Substitutions in a nanobody designed against a bacterial NAD(P)H-binding protein

The target was a bacterial NAD(P)H-binding protein, or possibly one domain of it: MWHVVWCHHKSIIKAMKELGVCRLIDWATPSVHYSKDARSLITIVPGILAGIAFPKAKKEIIAIADAIQSGNLDWTIVRFLAPKDTPYTGKVKVGFGDKKMSFNIAREDIAAFMVKQVESSEYMHSMPIIGS

The starting binder was this nanobody, numbered sequentially along its chain: DVQLQESGGGSVQAGGSLTLSCTASGLTYNILATGWYRQAPGKERELIATILRGGTTDYKDSVQGRFIITRDNTGDNTKSTVTLQMNRLKPEDTAVYYCNTLLLSNFEETWGQGTRVTVSS

Every structure and binding outcome here was predicted, and nothing was measured.

L102W, in the binder's CDR3, ranked about level with the starting design, which remained the working design. Leucine had packed against target L41 and V45, and tryptophan also reached target P46, L81 and F103. Binder L32 lost its contact with target V45, however, which may have offset the wider coverage.

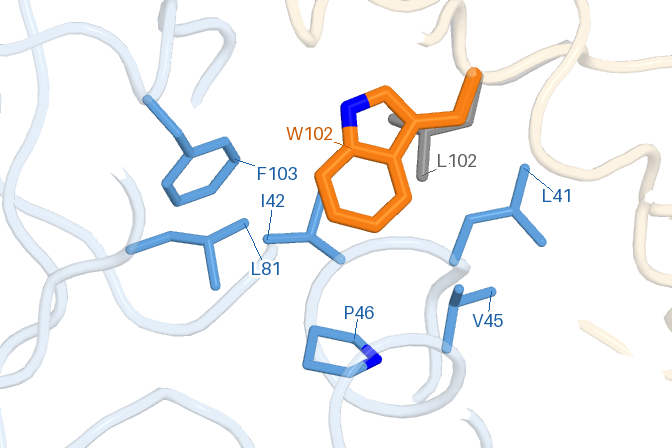
L102W is shown with target L41, V45, P46, L81 and F103, with the old side chain gray, the new one orange and target residues blue. Throughout, dashed lines are the polar contacts of just the one model drawn; the text follows the consensus of the predictions, so the two can differ.

Y59M+F107L left the modelled interaction essentially unchanged and was not kept. Either side chain at CDR2 position 59 only grazed target R39. In CDR3, the smaller leucine held target F103 but gave up L81, while binder L102 lost target L41. The aromatic ring at 107 appeared dispensable.

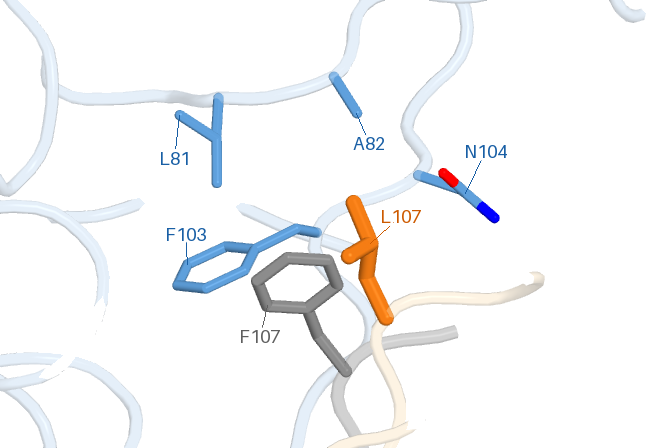
F107L is shown with target L81, A82, F103 and N104.

D58N, in CDR2, was comparable by the score and was set aside. The salt bridge to target R39 became a hydrogen bond, and packing on target I48 persisted. A neutral hydrogen-bond acceptor thus seemed an adequate partner for the arginine.

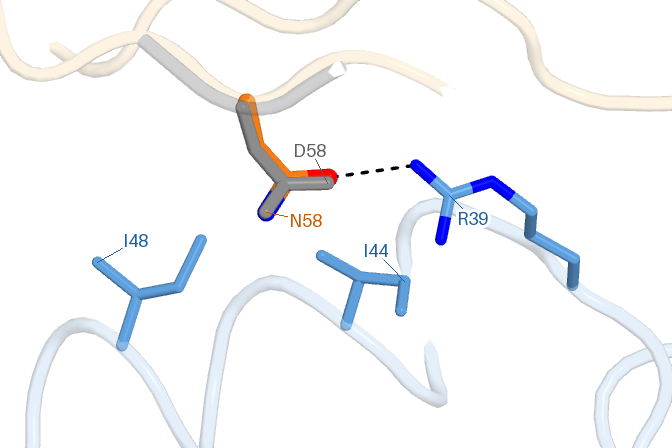
D58N is shown with target R39, I44 and I48.

T56G ranked worse than the working design. This CDR2 threonine had only brushed target I48 and I52, but glycine made no steady contact, and binder L52 lost target V45. Removing the side chain may have loosened the loop's fit against the target helix.

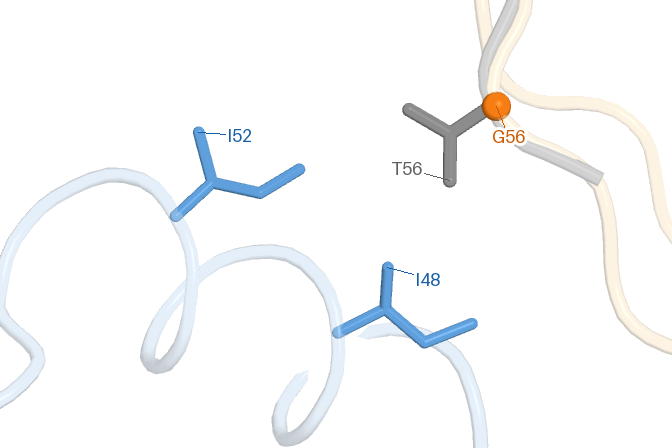
T56G is shown with target I48 and I52.

Y59D+T101M+L102Y+F107Y was inferior by the score. Binder D59 gained a backbone hydrogen bond with target R39, as did binder N106 with target N104, and Y107 traded target L81 for A82 while keeping F103. However, M101 lost a faint contact with target L41, Y102 left target L41 and V45 for F103, and binder L52 lost target V45. Poorer coverage of the hydrophobic helix probably outweighed the new bonds, though no single substitution could be blamed.

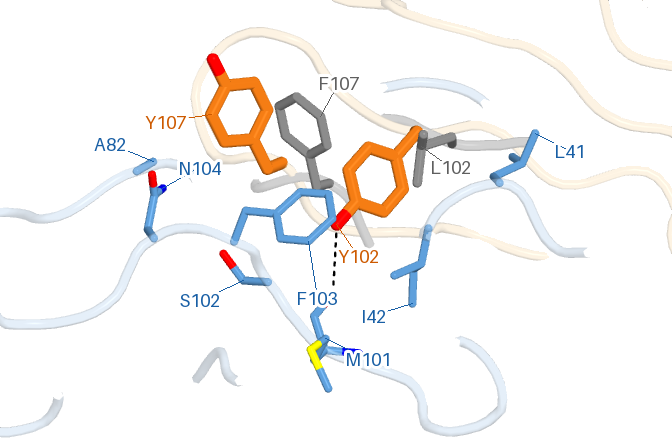
F107Y and L102Y are shown with target L41, I42, A82, F103 and N104.

With L52M, in CDR2, the modelled interaction became stronger, and this mutant became the working design. Methionine covered the same target residues as leucine: V45, I48 and L49. Elsewhere, binder F107 exchanged target L81 for N104, and binder L102 lost target L41. These contacts did not explain the gain, although the longer, more flexible side chain may have fitted the helix surface better.

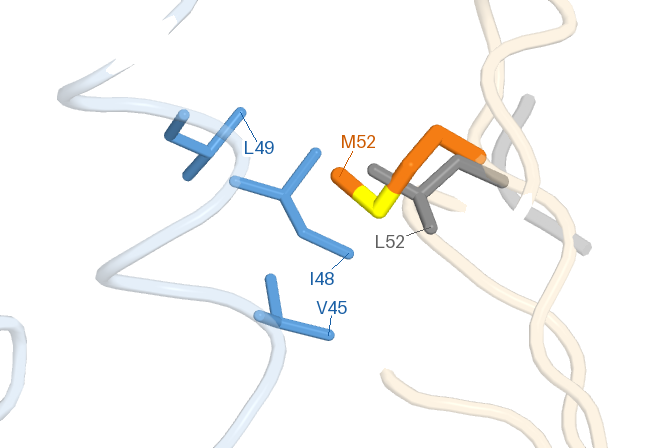
L52M is shown with target V45, I48 and L49.

N106T, in CDR3, made no appreciable difference to the ranking and was not adopted. Threonine kept the backbone hydrogen bond with target S102 and added another with target N104. Meanwhile, binder F107 shifted from target N104 back to L81, and binder T56 lost its packing on target I52, so gains and losses may have cancelled.

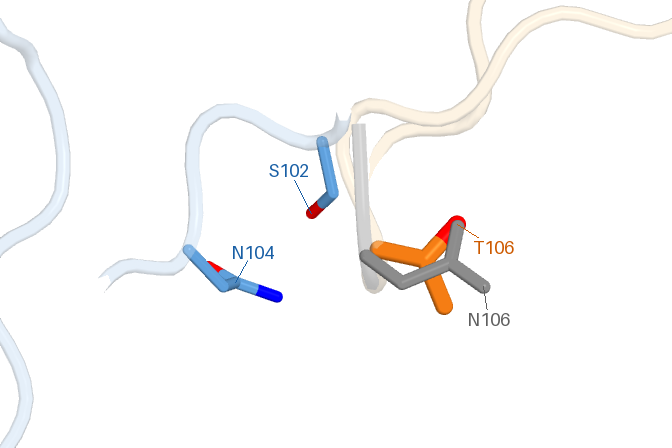
N106T is shown with target S102 and N104.

L32Y+A33W+N100I+E109Q was expected to reduce affinity sharply, and no reliable complex was predicted. In the working design, CDR1 residue L32 packed on target V45 and L49, with A33 just reaching target L41 and V45. CDR3 residues N100 and E109 lay against target L41 and I42, respectively. The bulky aromatics may have crowded the helix, but their effects could not be separated from the rest.

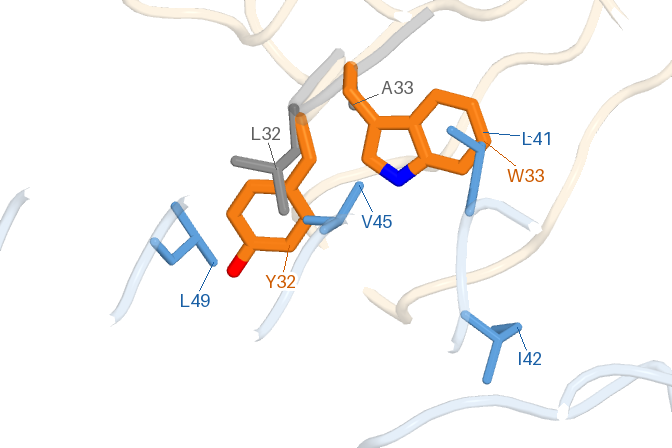
L32Y and A33W, overlaid on the earlier design's pose, are shown with target L41, I42, V45 and L49.

G35S+D58G+Y59F+F107Q ranked far worse, and its placement on the target was uncertain. The mutant added a side chain at CDR1 position 35, beside target L41, and removed the aspartate that paired with target R39 and packed on I44 and I48. It also altered Y59, which by then shared a backbone hydrogen bond with target R39, and replaced the ring lying on target A82, F103 and N104. Any of these could have contributed.

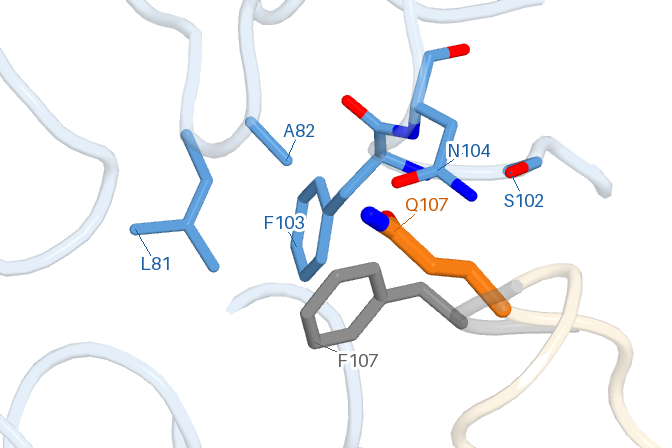
F107Q, overlaid on the earlier design's pose, is shown with target L81, A82, F103 and N104.

G35N+N100E+T101P+E108V was also far inferior by the score, with no dependable binding geometry. Binder G35, N100 and T101 had all bordered target L41, whereas E108 had only skimmed target S102. Added bulk and charge beside a leucine were plausible causes, as was a proline that could distort the base of CDR3.

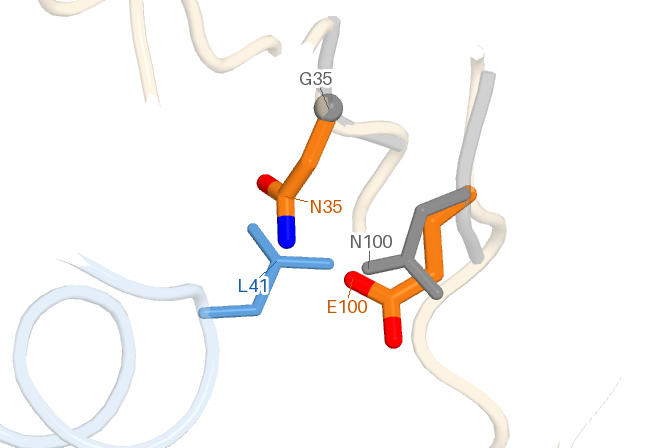
N100E and G35N, overlaid on the earlier design's pose, are shown with target L41.

For G35M+M52L+L102W+F107W, predicted binding was much weaker, and the complex could not be modelled with confidence. The mutant reversed the favorable change at 52 and enlarged residues facing target L41 (position 35), V45 (position 102) and A82, F103 and N104 (position 107). L102W alone had been tolerated in the starting design, while the replacement of G35 was shared with the two preceding mutants.

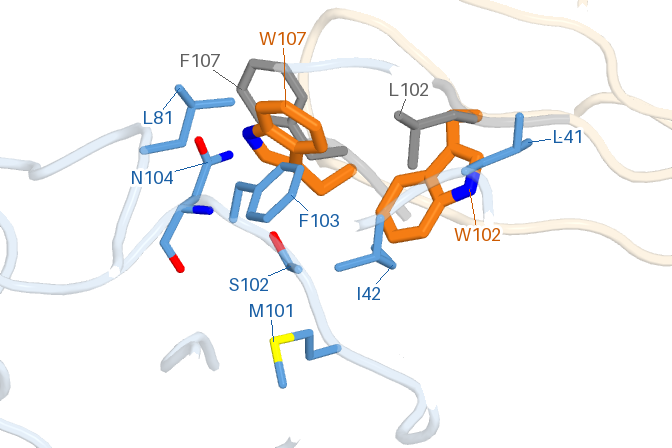
F107W and L102W, overlaid on the earlier design's pose, are shown with target L41, I42, L81, F103 and N104.

T56I+N100L ranked far below the working design. Isoleucine kept target I52 but lost I48, and leucine packed on target L41 as asparagine had. Binder L102 regained target L41, and F107 moved from target N104 to L81. Framework residue L47, however, lost both its main-chain hydrogen bond with target R39 and its packing on I44. The more hydrophobic pair may have displaced this anchor.

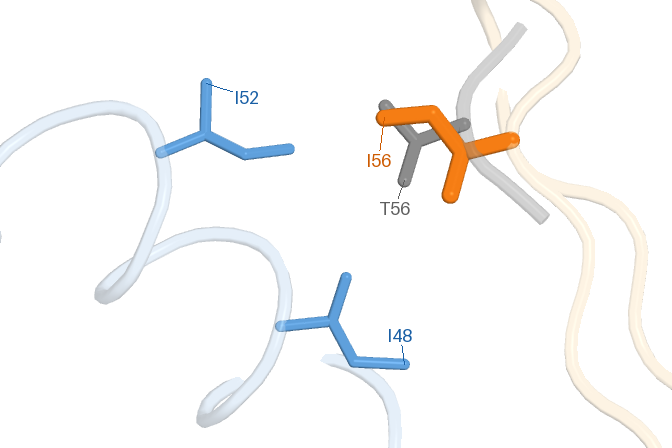
T56I is shown with target I48 and I52.

D58E+F107G was superior by the score and was carried forward. The longer glutamate preserved the salt bridge with target R39 and the packing on I44 and I48. Glycine gave up the ring's packing and made only light contact with target M101, S102 and F103. Binder L102 gained target L41 and E108 settled on target S102, while T56 lost target I52 and Y59 lost its bond with target R39. A less bulky CDR3 may have seated more closely, but neither substitution was tested alone.

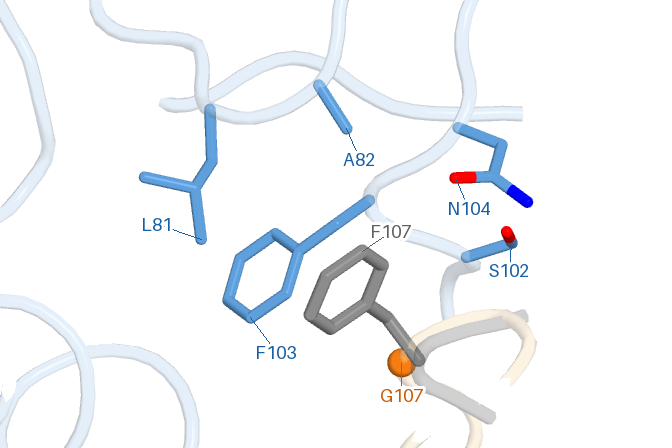
F107G is shown with target L81, A82, S102, F103 and N104.

G35M alone was expected to reduce affinity greatly and yielded no trustworthy complex. Glycine had made only marginal contact with target L41, which suggested that its role was to leave room for that leucine. Such a need for space would fit the poor ranking of every mutant with serine, asparagine or methionine here.

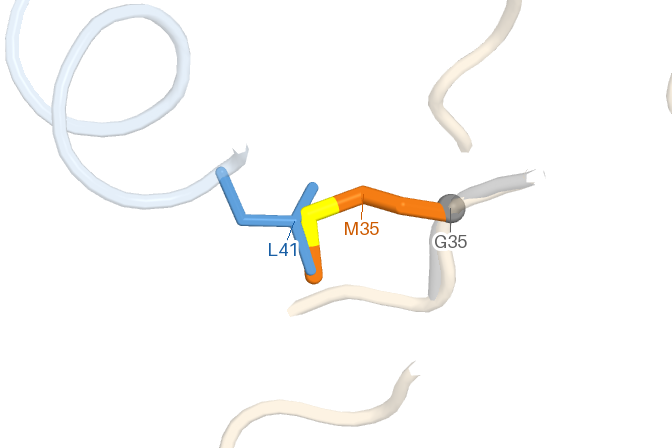
G35M, overlaid on the earlier design's pose, is shown with target L41.

L103H, in the binder's CDR3, left the ranking about where it was and was not retained. Neither leucine nor histidine made steady contact with the target, consistent with a position outside the interface.

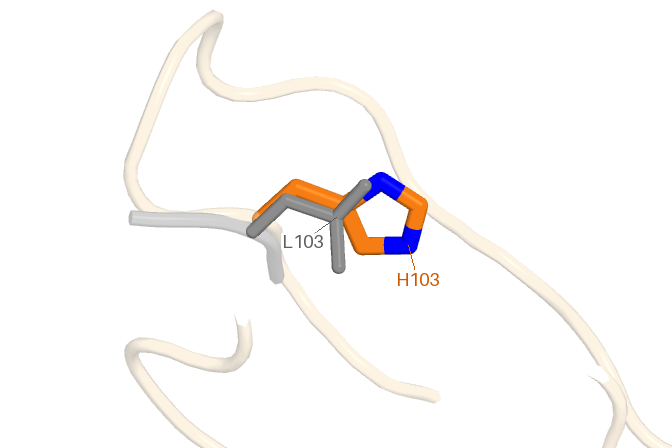
L103H is shown with no target residue close enough to be drawn.

R53S+L103H+N106T+E108G was expected to enhance affinity and became the working design. CDR2 position 53 stayed clear of the target, binder H103 lightly touched target F103, and G108 traded packing on target S102 for slight contact with M101 and S102. T106 made backbone hydrogen bonds with target S102 and N104, and the main-chain bond to target F103 passed from position 106 to G107. Binder L32 gained target F103 and T56 regained target I52, while E109 lost target I42. CDR3 may have aligned better with the target backbone. L103H and N106T had each been neutral alone in earlier designs, so the gain could have come from the other substitutions or from the combination.

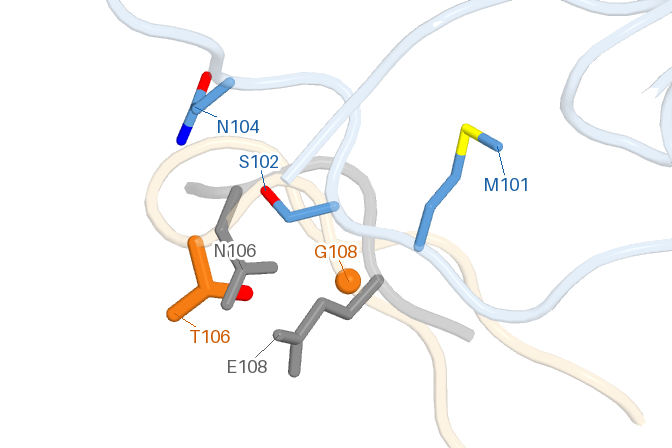
N106T and E108G are shown with target M101, S102 and N104.

E58K made the modelled interaction far weaker, leaving no credible bound position. Glutamate had paired with target R39 and packed on I44 and I48. Lysine presumably repelled the arginine, in keeping with the tolerance of aspartate, glutamate and neutral asparagine at this position.

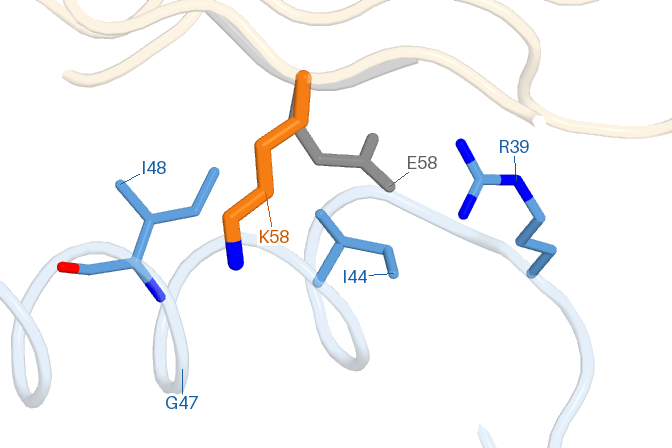
E58K, overlaid on the earlier design's pose, is shown with target R39, I44, G47 and I48.

The best design carried L52M+R53S+D58E+L103H+N106T+F107G+E108G, ranked far better than the start and had a confidently predicted interface: DVQLQESGGGSVQAGGSLTLSCTASGLTYNILATGWYRQAPGKERELIATIMSGGTTEYKDSVQGRFIITRDNTGDNTKSTVTLQMNRLKPEDTAVYYCNTLHLSTGGETWGQGTRVTVSS

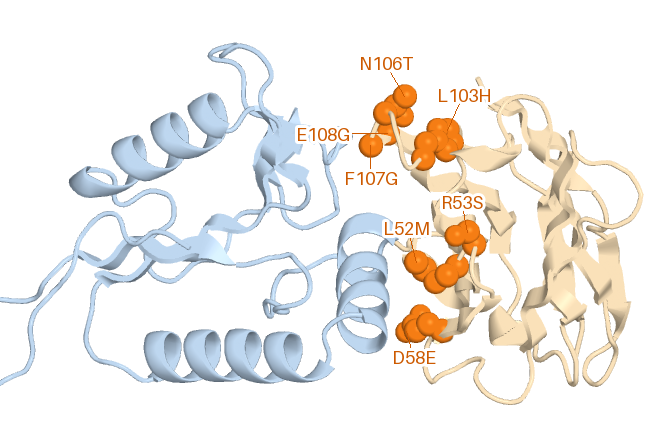
The final complex is shown with the target pale blue, the binder pale orange and the side chains that differ from the start as orange spheres.

Overall, the predictions favored close nonpolar packing on the target helix from L41 to I52, flanked by polar contacts. Binder L32, M52, T56 and L102 covered the helix, with methionine preferred to leucine at 52. Binder Y37, L47 and T50 surrounded target L41, with Y37 also hydrogen-bonding to its backbone, and glycine at 35 appeared to leave it room. Target R39 was held by the backbone of binder L47, packing from K60 and an acidic residue at 58. Target S102 to N104 was engaged through backbone hydrogen bonds from binder S105, T106 and G107, with no need for a large side chain at 107 or 108.

The predictions argued most clearly against a side chain at binder position 35, a positive charge at 58 and glycine at 56. Every mutant that replaced N100 also ranked far worse, though always with other substitutions present. Additional contacts alone, as with L102W or N106T, did not improve predicted binding.